# Shaping a minibinder for an antibiotic biosynthesis monooxygenase

The binder covers a surface of helices and neighbouring strands, where alanines, prolines and leucines lie among charged side chains. That surface belongs to an antibiotic biosynthesis monooxygenase from Alphaproteobacteria.

Target sequence: MTAHIIETVTFRLEDGVSKQRFLETVAASTEFIKNRPGFIARRLSCGEDGTWVEHIEWATLEAAQSAAAALPKTESVRPFLDCINGPSAVLRHSVLAVSA

Starting binder, 92 residues: GEAREELRELMRAMREVARNFKKGFYSADAFKYFKSELRSIVEESELSEEDREEFREFLNEMIRFFREHIEPSEQREEAIETLREMLELLRQ

The predicted pose of the binder on its target:
């Protein structure tokens, strides 16, 4: 049994994108993400400074990478991707060590 | 044959990710997936030298595209590194 992978993305929104508008696009992206092979859980949070943190648990690193390859052709997630300031985004993977 | 068609499908998918690179913070990860796909094709198929050369030319063109048209970033450098690793897979 391979260890689960945690994918974290820290990012800022594009100028002019409200929290409310962004959250609407997050709702639309949820159907894509939760139906991906190997998806386990998603948590999304925002700090007071406007920095968002996305935390996704995947069964394997390949599942996370496969989802990334599918995103450009998935129209339902495009509004979500358009809200994110791409250059600000930092994506990292780590091996899940403890879950409680 | 089948391996050639798989390589061409892979090239198409890679071009689509590259077109959207600036909007996709996930794009470097997409290229890592493409590398795993290429590894599978190389390990499970008998590729002709002609097919290998075609894909090498494609990879070199993509590296040039990134260097000439995509602003420097950590994600760009990861993508270029992954493309170079794919070139190495074709030498084996």
């Amino acid at each position: 049994m391979t260890a689960h992978i945690i994918e974290t993305v820290t990012f800022r929104l594009e100028d002019g994108v409200s929290k409310q508008r962004f959250l609407e696009t997050v709702a639309a992206s949820t159907e894509f993400i939760k139906n991906r092979p190997g998806f386990i859980a998603r948590r999304l949070s925002c700090g007071e400074d406007g920095t968002w943190v996305e935390h996704i648990e995947w069964a394997t690193l390949e599942a996370a990478q496969s989802a990334a390859a599918a995103l450009p052709k998935t129209e339902s997630v495009r509004p979500f991707l358009d809200c994110i300031n791409g250059p600000s985004a930092v994506l990292r993977h780590s091996v899940l060590a403890v879950s409680a | 044959g089948e391996a050639r068609e798989e390589l061409r499908e892979l090239m198409r998918a890679m071009r689509e990710v590259a077109r959207n690179f600036k909007k996709g913070f996930y794009s470097a990860d997409a290229f890592k997936y493409f590398k795993s796909e290429l590894r599978s094709i190389v390990e499970e198929s008998e590729l002709s030298e002609e097919d290998r050369e075609e894909f090498r030319e494609f990879l070199n063109e993509m590296i040039r595209f990134f260097r000439e048209h995509i602003e420097p970033s950590e994600q760009r450098e990861e993508a270029i590194e992954t493309l170079r690793e794919m070139l190495e897979l074709l030498r084996q």

All structures and binding effects here are computed, not measured. Each candidate makes substitutions in the running best, initially the starting binder. Residues belong to the binder unless marked as the target's.

## Glu16Val and Asp29Gly

Glu16, in helix 1, grazes target Pro72 and Lys73. Asp29, in helix 2, meets target Gln65 and Leu91 and hydrogen-bonds to target His93, but lies near the like-charged target Glu7. Should we expect these substitutions to improve binding?

Result: No, expect a steep decline. The binder can no longer be placed reliably. Glycine may loosen helix 2, though valine could share the blame.

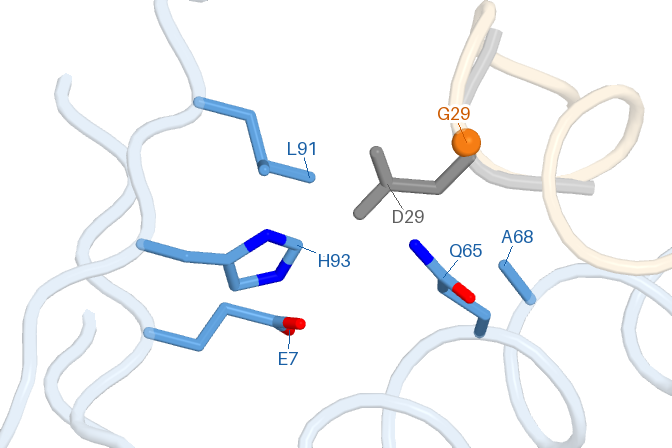
Asp29Gly overlaid on the earlier pose near target Glu7, Gln65 and His93, with the old side chain gray, the new orange and target residues blue. These views use one predicted model apiece and draw its polar contacts as dashes; the description keeps to bonds found in a majority of the models.

## Glu16Tyr and Phe25Trp

Glu16 only skims the target, while Phe25, in a loop, nestles against target Val9, Ile84 and Ala89. Is predicted binding enhanced by two large aromatics?

Result: No, it is greatly diminished. No convincing complex emerges. Tryptophan may not fit this nonpolar patch, but its effect cannot be separated from the tyrosine's.

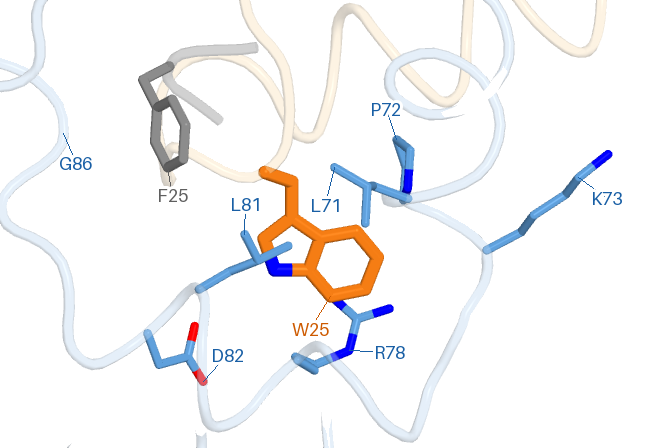
Phe25Trp overlaid on the earlier pose near target Leu71, Pro72 and Leu81.

## Val17Thr and Tyr26Phe

Val17, in helix 1, brushes target Ala69 and Pro72. Loop residue Tyr26 rests on target Ala68, Leu71, Pro72 and Leu81. Would these substitutions change predicted binding?

Result: No, essentially not, and neither is kept. Thr17 brushes the same residues, and Phe26 has no lasting contact. Gains elsewhere, including a backbone hydrogen bond between Phe25 and target Leu81, may compensate.

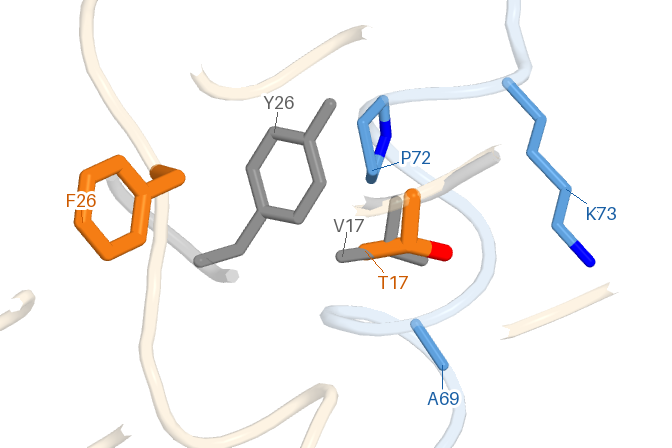
Tyr26Phe and Val17Thr near target Ala69, Pro72 and Lys73, with the old binder overlaid on the new pose.

## Tyr26Gln and Phe34Tyr

Tyr26 lies on the nonpolar patch around target Pro72, and Phe34, in helix 2, covers target Ala69. How does this more polar candidate stack up against the running best?

Result: Ahead on predicted binding, so it becomes the running best. Gln26 keeps only target Pro72, and Tyr34 still covers target Ala69. Glu71 and Ser73 now reach target Pro87, so the gain may come from a shift in seating.

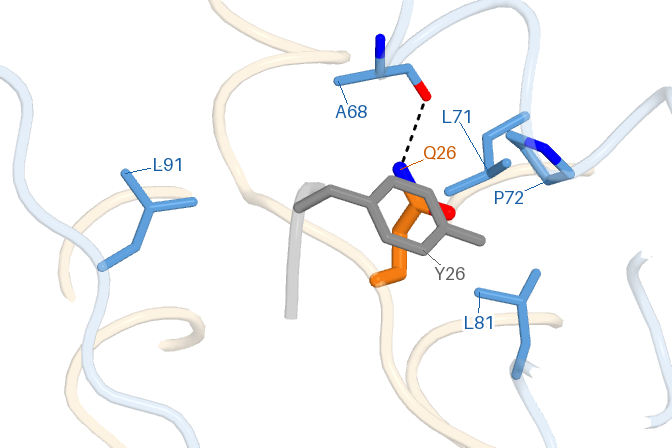
Tyr26Gln near target Ala68, Leu71, Pro72 and Leu81.

## Phe25Tyr and Tyr34Glu

Phe25 touches target Val9, Ile84, Gly86 and Ala89, and its backbone bonds to target Leu81. Tyr34 sits over target Ala69. Is this pair a predicted upgrade?

Result: No, a large downgrade. The binding arrangement becomes uncertain. Either a hydroxyl or a charge could be costly against nonpolar surface.

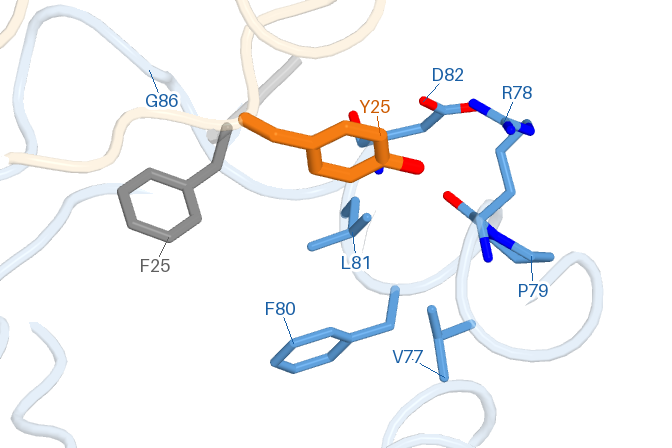
Phe25Tyr overlaid on the earlier pose near target Phe80, Leu81 and Gly86.

## Ser73Asp and Gln75Lys

Loop residue Ser73 touches target Pro87, and Gln75, in helix 4, grazes target Ala89 and Leu91. If we introduce two charges here, should we expect improvement?

Result: No, expect a sharp decline. No dependable placement is found. These nonpolar neighbours offer little to repay a charge for shedding water, which may explain it.

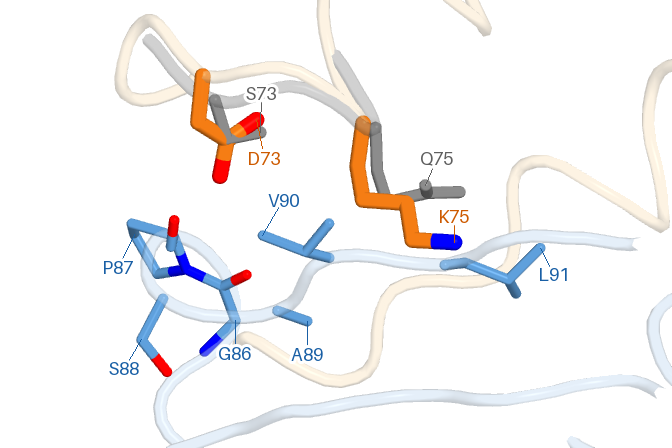
Gln75Lys and Ser73Asp overlaid on the earlier pose near target Pro87, Ala89 and Leu91.

## Lys23Arg and Glu74Arg

Loop residue Lys23 lies near the like-charged target Arg78. Glu74, in helix 4, touches target Val90 and hydrogen-bonds to the backbone of target Leu91. Do the arginines enhance predicted binding?

Result: No, it is diminished. Arg23, still near target Arg78, gains a salt bridge with target Asp82. Arg74, however, loses the glutamate's contacts and faces target Arg92, and contacts slip at Gln26, Ala30 and Ser73. Repulsion and the lost hydrogen bond plausibly outweigh the bridge.

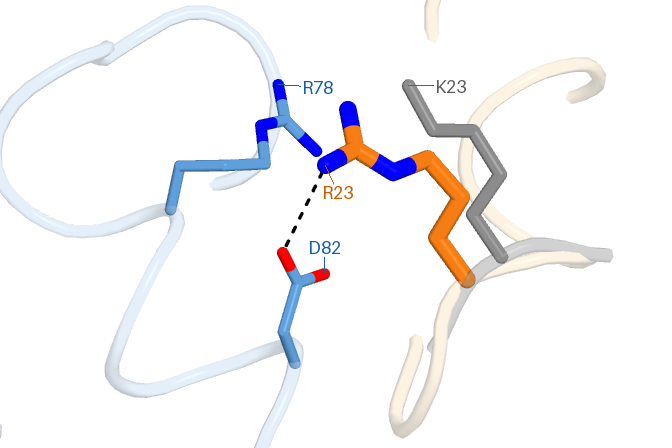
Lys23Arg near target Arg78 and Asp82.

## Gln26Phe and Asp29Ser

Gln26 touches target Pro72. Asp29 meets target Gln65 and bonds to target His93, close to target Glu7. Would this candidate be expected to bind any differently?

Result: Yes, more strongly, and both substitutions carry forward. Phe26 has no consistent contact. Ser29 keeps target Gln65 but gives up the hydrogen bond. Relief from repulsion by target Glu7 may help, though neither substitution is tested alone.

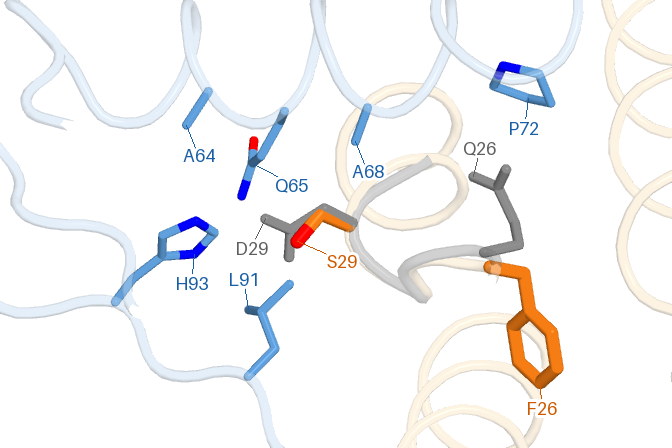
Asp29Ser and Gln26Phe near target Gln65, Pro72 and His93.

## Glu37Gln and Thr82Ala

Neither Glu37, in helix 2, nor Thr82, in helix 4, stays in touch with the target. How does this candidate compare with the running best?

Result: Ahead on predicted binding, and it takes over. The new side chains also stay clear. Asn20 trades a hydrogen bond to target Pro72 for one to target Arg78, and Tyr33 trades target Ala69 for target Glu62. These contacts do not clearly explain the gain.

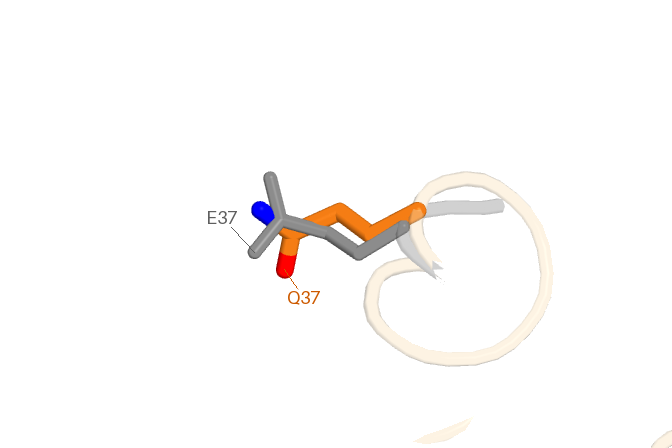
Glu37Gln, with no target residue close enough to draw.

## Glu16Gly and Ser73Val

Glu16 now leans on target Lys73, while Ser73 skims target Gly86 and Pro87. Is this an upgrade in predicted binding?

Result: No, a major downgrade. Both positions lose contact, as does Glu71, and the hydrogen bonds from Asn20 and Phe25 disappear. Glycine may weaken helix 1, or branched valine may strain the loop.

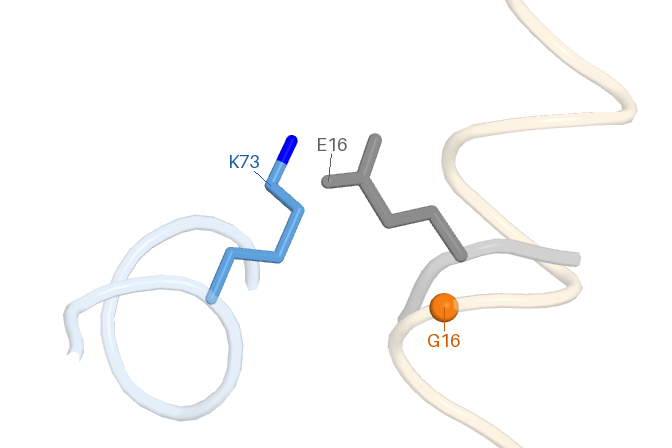
Glu16Gly near target Lys73.

## Ala30Leu and Tyr33Ser

In helix 2, Ala30 sits against target Ala68 and Ala69, and Tyr33 spans target Glu62, Gln65 and Ser66. Should we expect improvement from enlarging one and shrinking the other?

Result: No, expect a severe decline. The model cannot settle on a complex. Leucine may push the helices apart, while serine probably cannot cover the ring's footprint.

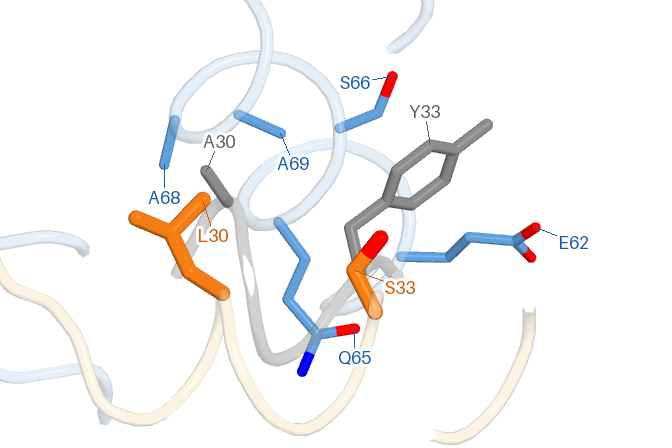
Ala30Leu and Tyr33Ser near target Glu62, Gln65, Ser66, Ala68 and Ala69.

## Ser73Gln

Ser73 has only glancing contact with target Gly86 and Pro87. Does glutamine enhance predicted binding?

Result: Yes, it is enhanced, giving a new running best. Gln73 settles against both residues, and as the sole substitution it earns the credit. It probably supplies extra reach without aspartate's charge or valine's branching near the backbone.

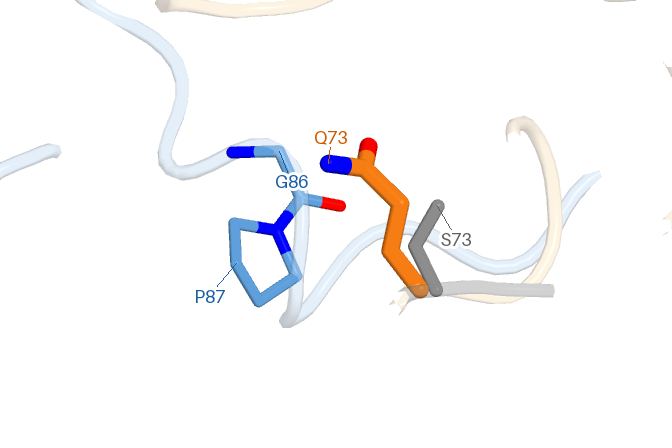
Ser73Gln near target Gly86 and Pro87.

## Gln75Gly

Gln75 just brushes target Leu91. Would removing its side chain alter predicted binding?

Result: Yes, the candidate is expected to bind far more weakly. Gly75 makes no lasting contact. Lys23 and Phe26 gain contacts, but Phe21 leaves target Pro72, and Asn20 and Phe25 lose their hydrogen bonds. Such distant changes suggest that glycine unsettles helix 4 and the binder's seating.

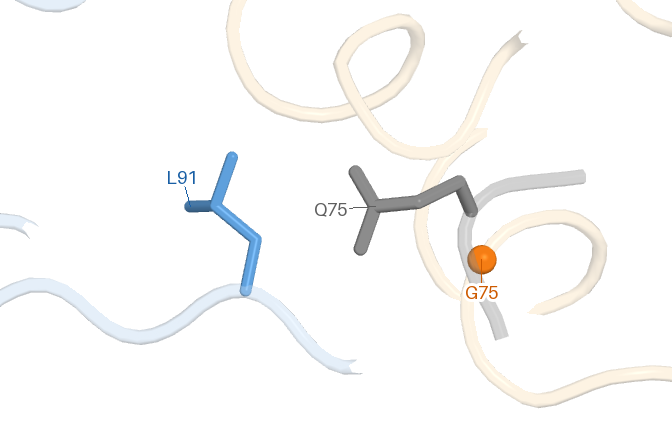
Gln75Gly near target Leu91.

## Lys22Glu and Arg64Glu

Neither Lys22, in a loop, nor Arg64, in helix 3, keeps contact with the target. How does reversing both charges stack up?

Result: Far behind the running best on predicted binding. Neither glutamate engages the target, yet Asn20, Phe21 and Ala30 lose contacts. No local interaction explains this, though altered overall charge might.

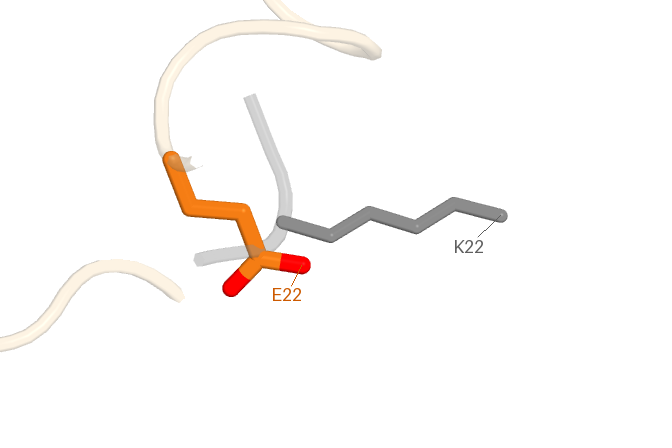
Lys22Glu, with the old binder overlaid on the new pose and no target residue close enough to draw.

## Glu16Asp and Phe25Leu

Glu16 rests on target Lys73, and Phe25 on target Val9, Ile84 and Ala89. Are smaller side chains of similar chemistry a predicted upgrade?

Result: No, a large downgrade. Asp16 only grazes target Lys73, and Leu25 keeps just target Ile84, losing its backbone bond to target Leu81. Lys23 and Phe26 gain contacts, while Asn20 and Glu74 lose hydrogen bonds. Both replacements may simply be too short.

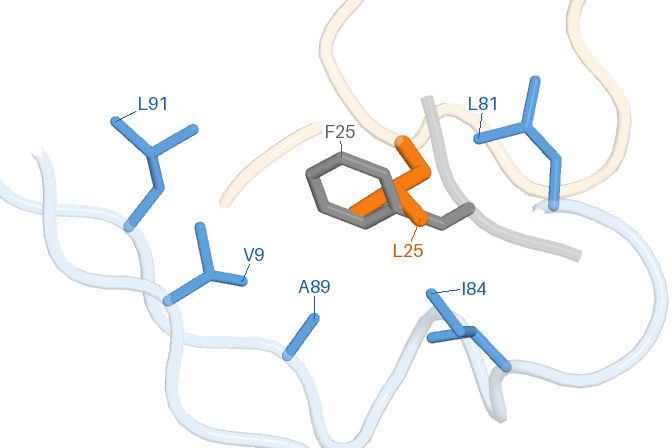
Phe25Leu near target Val9, Leu81, Ile84 and Ala89.

## Tyr33Ala and Glu71Leu

Tyr33 lies across target Glu62, Gln65 and Ser66, and loop residue Glu71 touches target Pro87. If we make both nonpolar, should we expect improvement?

Result: No, expect a heavy decline. The binder has no trustworthy position on the target. As with serine at 33, losing the ring is a likely cause, though leucine may contribute.

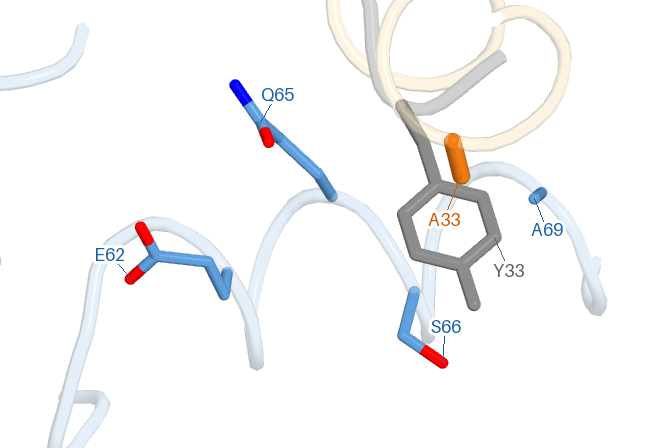
Tyr33Ala near target Glu62, Gln65, Ser66 and Ala69.

## What this target wants from a binder

The best design carries Tyr26Phe, Asp29Ser, Phe34Tyr, Glu37Gln, Ser73Gln and Thr82Ala. It is predicted to bind far better than the start, through a confidently modelled interface.

Final binder: GEAREELRELMRAMREVARNFKKGFFSASAFKYYKSQLRSIVEESELSEEDREEFREFLNEMIRFFREHIEPQEQREEAIEALREMLELLRQ

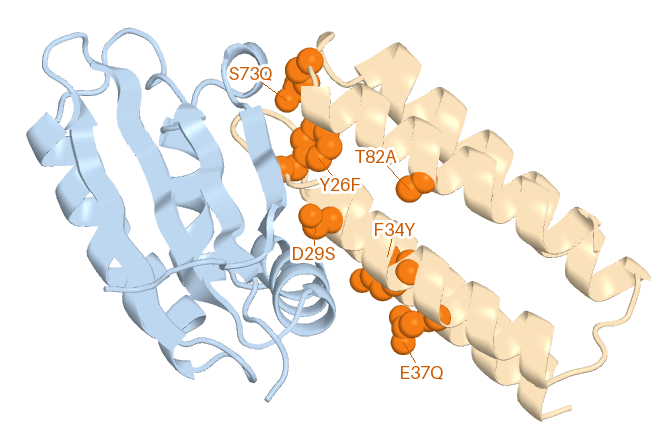
The final complex, with the target pale blue, the binder pale orange and side chains that differ from the start as orange spheres.

The predictions favor phenylalanine at 25, against target Val9, Ile84 and Ala89. Nearby, Glu16 reaches target Lys73, while Asn20 and Phe21 lie on target Pro72. Along helix 2, they favor a small neutral serine at 29, alanine at 30 against the target's alanines, and aromatic rings at 33 and 34. Position 26 appears more tolerant.

At the other end, they favor glutamine at 73 beside target Pro87, which Glu71 also touches. Glutamate suits 74, where it bonds to the backbone of target Leu91 and forms a salt bridge with target Arg92.

The predictions argue against glycine in the helices, resizing Phe25, shrinking Tyr33, a positive charge at 74 and reversing the charges at 22 and 64 together. Only Ser73Gln and Gln75Gly are tested alone, so the other lessons remain inferences from paired substitutions.